Interviewer: Which surface does this minibinder cover on its target, a thioredoxin family protein from Geodermatophilaceae?

Designer: A largely hydrophobic patch spanning a strand and neighbouring helices, with acidic residues at its rim. Every structure and binding effect here is computed, not measured.

Interviewer: The target sequence is: MSAVSLSERDFAATVAGDGIVLVDFRAPWCGPSRRFGPVLEAAARRHPDVRLAAVDIEAERDLARAVGVRAVPTLLVYRDGVLVFAEPGALAADSLDLLIATIRDLDMRAVREQYPAG

The 91-residue starting binder is: EEVYKADDGSKLTIREEGDRAIITIEYKDENGKIKKTIVDIPKKNYDERQIRLIERIMIYVFKTVIKGLEIDGKPNPKEFPGFKFKIVVKQ

In silico complex, binder last:
């Protein structure tokens, strides 16, 4: 329900798991970022199979740089360990429901074959 | 109509057909066969904002997951295995 706070130390393990992980890159001084948190938590309550995590870009500057986040809020969506969507800006509640449904329907067989088949 | 093309001939097309929004992805699978995936969105079930979101998701997946390309058209194709999409659309 509530977002799990991530650091560089636990980011990789958290996003590598099966299923959908939403990662909200946020900052305490950004109004839109602060308003997006409750919207994400409500979406996670509606979708209990989805995990919600957050990264404070001021506390985790190196992590934000490594993943290429340049604005807050920025939402990253992982499915089965693969980053399948990333977009700066907040989304409305119904948009989050649609995003989650769309990502849930992806056929990850093709994605995994592309990356591990090296 | 919008078209996103890769150097290997793969493409994503977005078009309107009457009361439907159609996203088509054509790509080569790992065996070299041309695959075509269609996402067919009845507009009566979705408002414009929702349709645009589905399109942005599919564009992102096409560019970054399937093709490994940036939208700026820089030629950096990678060999991509088959990829299938299915969106459950309520009637």

How do they meet?

Designer: Mainly through the binder's first helix. Its Ile57 rests on target Phe85, Leu99 and Thr102, while its Arg49 and Arg56 form salt bridges with target Asp94 and Glu87. Each mutant is built on the running best and compared with it.

Interviewer: What does T64G+F80M do to predicted affinity?

Designer: It falls sharply, with no reliable binding pose. Neither helical Thr64 nor loop residue Phe80 of the binder touches the target consistently beforehand, so contacts don't explain it. Glycine may loosen the helix.

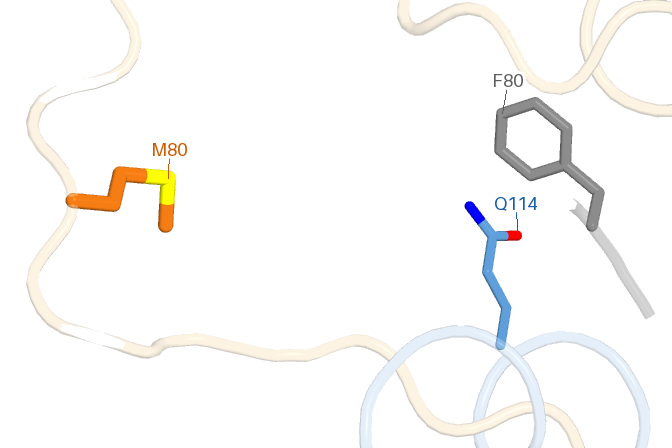
F80M overlaid on the earlier pose near target Gln114, with the old side chain gray, the new one orange and target residues blue. Throughout, dashed lines are the polar contacts of just the one model drawn; only those that persist from model to model count as bonds in the text.

Interviewer: Does binding rise after I57V?

Designer: No, it is predicted to fall. Binder Val57 keeps target Phe85 and Thr102 but loses Leu99, and the pose shifts. Valine, one carbon shorter, probably underfills this hydrophobic spot.

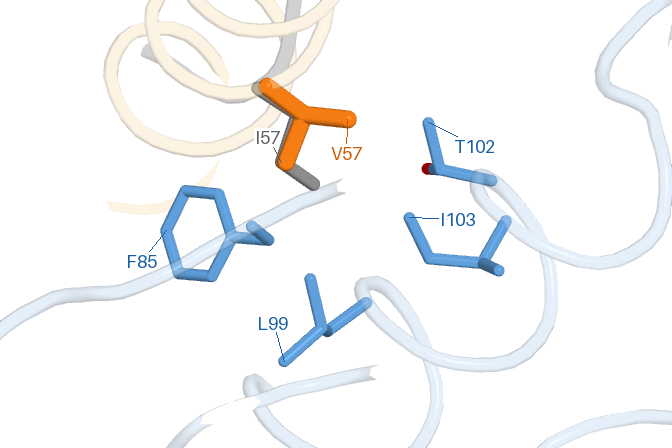
I57V beside target Phe85, Leu99, Thr102 and Ile103.

Interviewer: Is binding better after E30K+Y60F?

Designer: Better, by prediction, and both mutations carry forward. Binder Phe60 keeps tyrosine's contacts with target Val84, Phe85 and Ala86 and adds Leu83, while Lys30, in a binder loop, grazes target Glu113. Shedding a hydroxyl may suit the nonpolar strand, and reversing the charge may suit the acidic rim, but their contributions can't be separated.

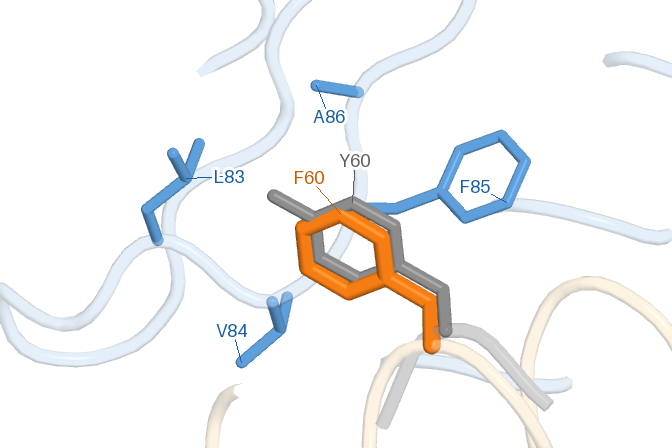
Y60F against target Leu83, Val84, Phe85 and Ala86.

Interviewer: Does Q50K+V61Y favour binding or disfavour it?

Designer: The model favours it, making this the running best. On the binder helix, Lys50 retains the contact with target Leu98 and adds a salt bridge to Asp94. Binder Tyr61 stays on target Leu106 and reaches Asp107, hydrogen bonding to its backbone. Either new polar link could help.

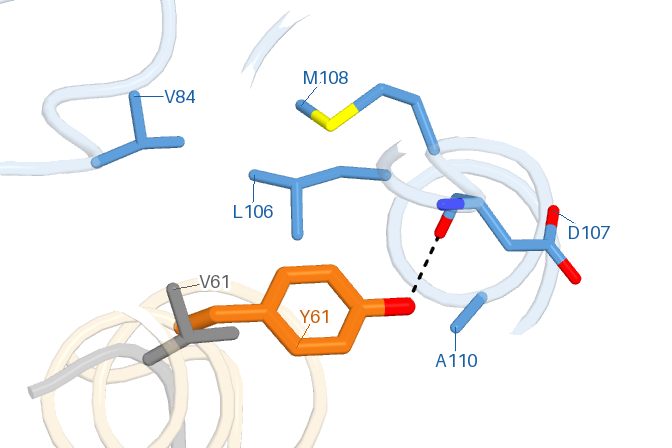
V61Y with target Val84, Leu106, Asp107, Met108 and Ala110.

Interviewer: Would Y61I+G68N be a step backward?

Designer: Yes, predicted binding worsens. Binder Ile61 touches target Val84 and Leu106 but has no hydroxyl to bond with Asp107. The binder loop also loses its light touch on target Gln114 at position 68, so both mutations are suspects.

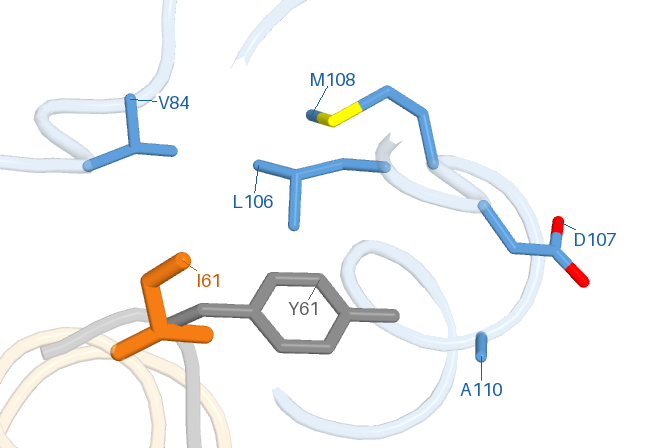
Y61I with target Val84, Leu106, Asp107, Met108 and Ala110.

Interviewer: How does predicted affinity respond to Y27L+G68K+F83L?

Designer: It drops steeply, and the binder docks differently. Its strand residue 27 leaves target Ala110, its residue 68 leaves Gln114, and its loop position 83 has no stable contact either way. Replacing aromatics and a flexible glycine may disturb the binder's own shape.

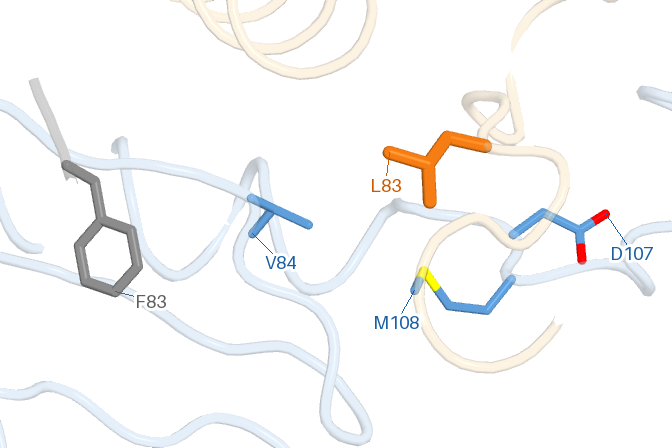
F83L near target Val84, Asp107 and Met108, with the old binder overlaid on the new pose.

Interviewer: Does binding rise with L69M?

Designer: No, the prediction is far worse, with no dependable pose. Binder Leu69 sits in a loop without a lasting target contact, so the contacts offer no explanation.

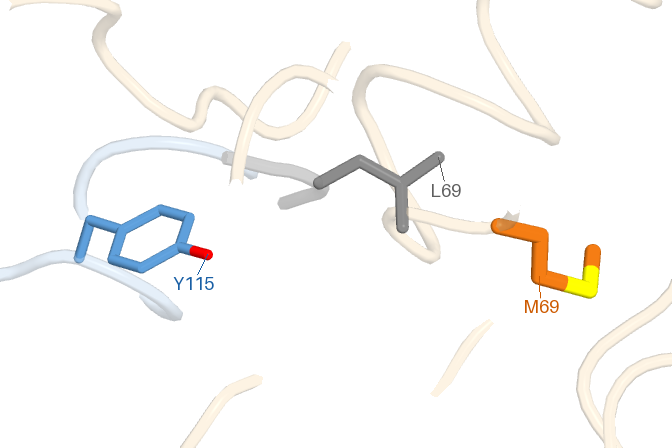
L69M overlaid on the earlier pose near target Tyr115.

Interviewer: Is binding better after K50Q+F60E, or not?

Designer: It's predicted to be much worse. Binder Gln50 gives up the salt bridge to target Asp94, and binder Glu60 keeps only Val84 of the strand that phenylalanine covers. A carboxylate on that greasy surface is probably costly, though the lost bridge may matter too.

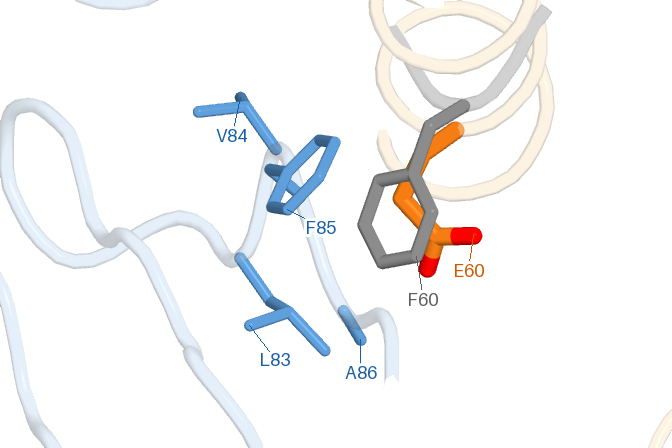
F60E against target Leu83, Val84, Phe85 and Ala86.

Interviewer: Does R49Q+I66Y favour binding?

Designer: It strongly disfavours it in the model. Binder Arg49 by now only brushes target Asp94 and Ser95, and glutamine loses even that. Binder Tyr66 lacks the backbone hydrogen bond that Ile66 makes to target Gln114. Lost charge or added bulk could be shifting the helix.

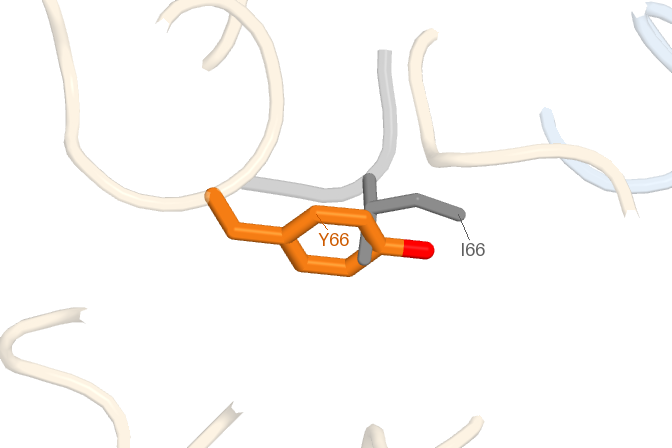
I66Y with the old binder overlaid on the new pose and no target residue close enough to draw.

Interviewer: Would K50E+L53F+G82F set the binder back?

Designer: Yes, binding is expected to weaken. Binder Phe53 spreads onto target Leu91, Leu98 and Leu99, and the binder's loop residue Phe82 finds a patch around target Phe11. But binder Glu50 loses the bridge to target Asp94 and carries the same charge, which may outweigh the extra packing.

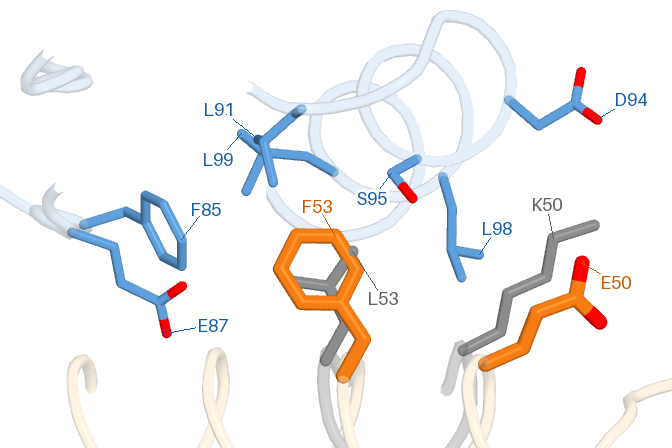
L53F and K50E among target Phe85, Glu87, Leu91, Asp94, Ser95, Leu98 and Leu99.

Interviewer: What happens to predicted affinity with K90G?

Designer: It holds about steady, and the running best stays. Lys90, near the binder's end, lies against target Arg65. Glycine removes both packing and charge repulsion, which may cancel out.

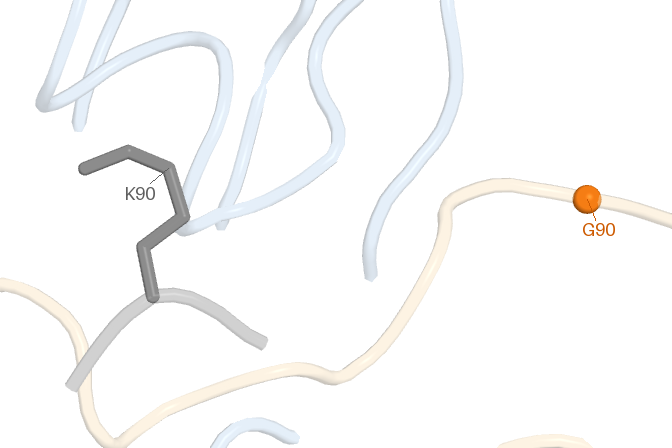
K90G with the old binder overlaid on the new pose and no target residue close enough to draw.

Interviewer: Does binding rise after I57L+K84N?

Designer: No, it falls heavily in the prediction, and no convincing pose emerges. Leucine branches differently from binder Ile57 and may fit poorly against target Phe85, Leu99 and Thr102. Binder Lys84 has no regular target contact, but its replacement could still contribute.

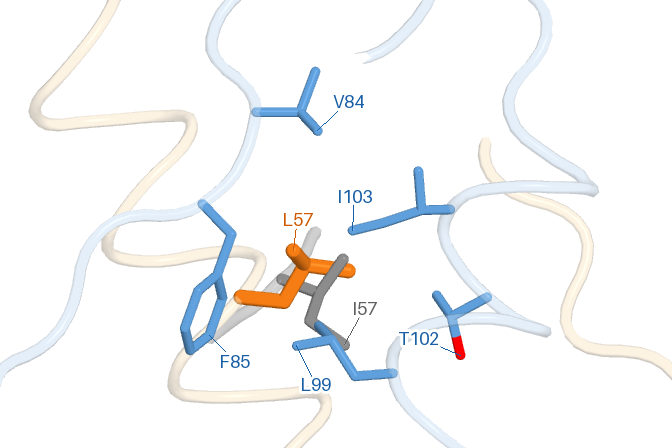
I57L beside target Val84, Phe85, Leu99, Thr102 and Ile103.

Interviewer: Is binding better after D29N+V39K+V88I?

Designer: Yes, as modelled, and all three are kept. On the binder's strands, Asn29 removes a negative charge near target Glu113, and Lys39 gains a salt bridge to target Asp105. Binder Tyr27 now hydrogen bonds to Glu113, while binder position 88 remains out of contact. Better charge matching is plausible, though no mutation is isolated.

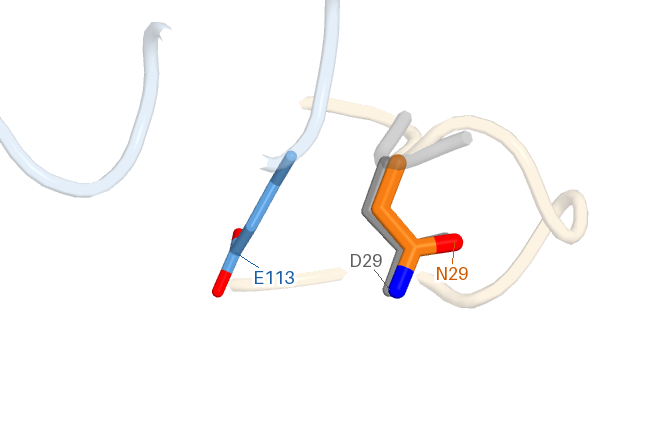
D29N beside target Glu113.

Interviewer: Does K39R+K67T favour binding or disfavour it?

Designer: The prediction strongly disfavours it, giving no trustworthy pose. Binder Lys39 pairs with target Asp105, and the binder's loop residue Lys67 skims Gln114. Arginine keeps the charge, so its shape or the shorter threonine could be responsible.

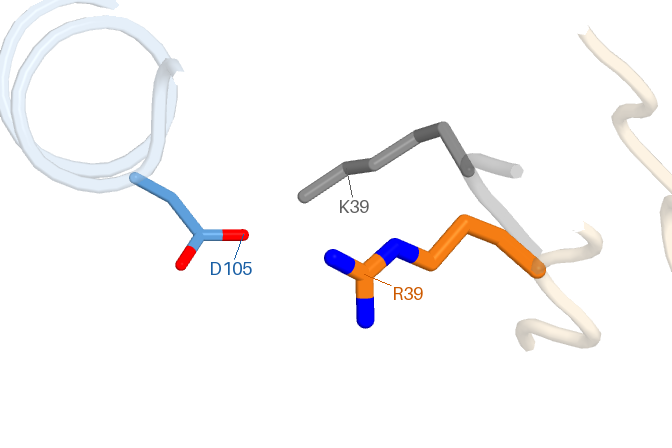
K39R overlaid on the earlier pose near target Asp105.

Interviewer: Would K30E+Y61I+K63A be a step backward?

Designer: Yes, a large predicted one. Binder residue 30 loses a backbone hydrogen bond with target Glu113 and packing on Pro116, perhaps through charge repulsion. Binder Ile61 again forfeits the bond to target Asp107. Binder position 63 makes no steady contact before or after.

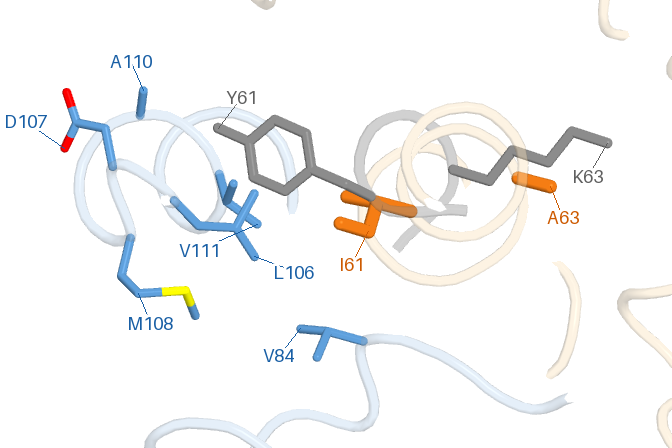
Y61I and K63A with target Val84, Leu106, Asp107, Met108, Ala110 and Val111.

Interviewer: How does I54L+T64N change predicted affinity?

Designer: It falls a long way. Binder residue 54 moves from target Leu98 to Thr102, and binder Asn64 loses the hydrogen bond that threonine now makes to the backbone of target Leu83. Both changes may unseat the helix.

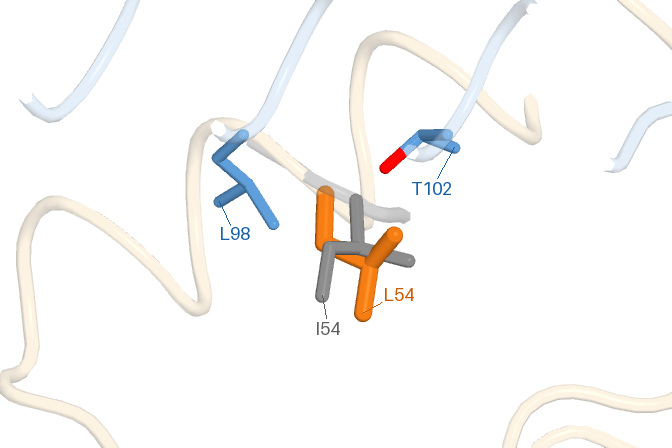
I54L beside target Leu98 and Thr102.

Interviewer: Does binding rise after N29S+R56P?

Designer: No, it is computed to fall drastically, with no credible pose. Binder Asn29 only grazes target Glu113, whereas binder Arg56 forms a salt bridge with Glu87. Proline removes that charge and probably distorts the helix, making it the likelier cause.

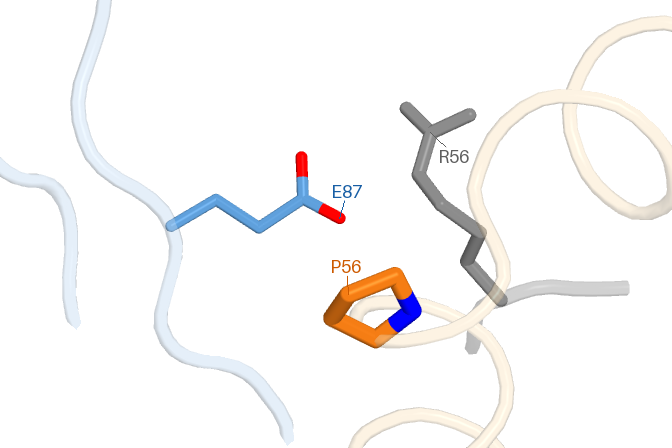
R56P overlaid on the earlier pose near target Glu87.

Interviewer: Is binding better after V65I, or not?

Designer: Better, the model says, so it is kept. Binder residue 65 trades target Met108 and Val111 for Ala110. As the pose shifts, binder Tyr61 gains target Val111 and binder Thr64 engages Tyr115, though some packing elsewhere goes. The extra carbon seems to help by reseating the helix.

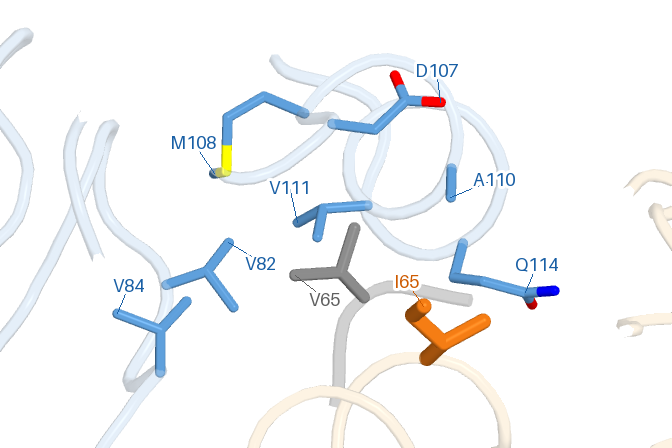
V65I among target Val82, Val84, Asp107, Met108, Ala110, Val111 and Gln114.

Interviewer: Which design is best overall?

Designer: That last mutant, carrying D29N+E30K+V39K+Q50K+Y60F+V61Y+V65I+V88I. It is predicted to bind far better than the start, with a confidently modelled interface.

Its sequence is: EEVYKADDGSKLTIREEGDRAIITIEYKNKNGKIKKTIKDIPKKNYDERKIRLIERIMIFYFKTIIKGLEIDGKPNPKEFPGFKFKIIVKQ

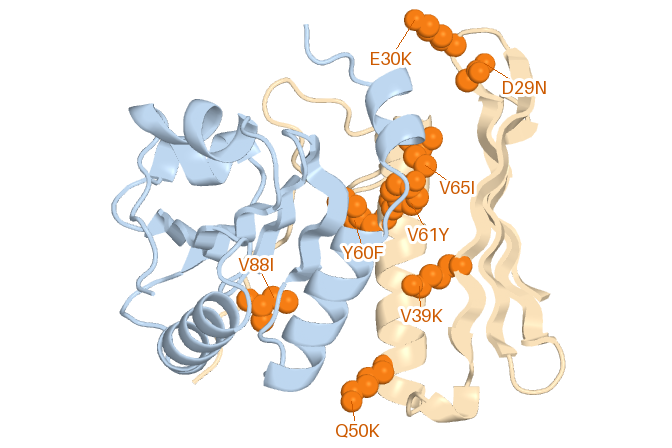
The final complex, with the target pale blue, the binder pale orange and side chains that differ from the start as orange spheres.

Interviewer: What does this target want from a binder?

Designer: The predictions favour a helix with closely fitted hydrophobic side chains: Ile57 on target Phe85, Leu99 and Thr102, Phe60 along the target strand from Leu83 to Ala86, Ile54 on target Leu98 and Ile65 on target Ala110. Binder Tyr61 and Thr64 add hydroxyls that bond to the target's backbone.

Around that core, they favour positive residues, with binder Arg49 and Lys50 facing target Asp94, Arg56 facing Glu87 and Lys39 facing Asp105. They argue against acids at binder positions 29, 30, 50 and 60, a shorter side chain at 57, and glycine or proline in the helix, and they urge caution with loop residues such as binder Leu69. Only the preferences at 57, 65 and 69 rest on single mutations; the others are inferred from contacts and combined changes.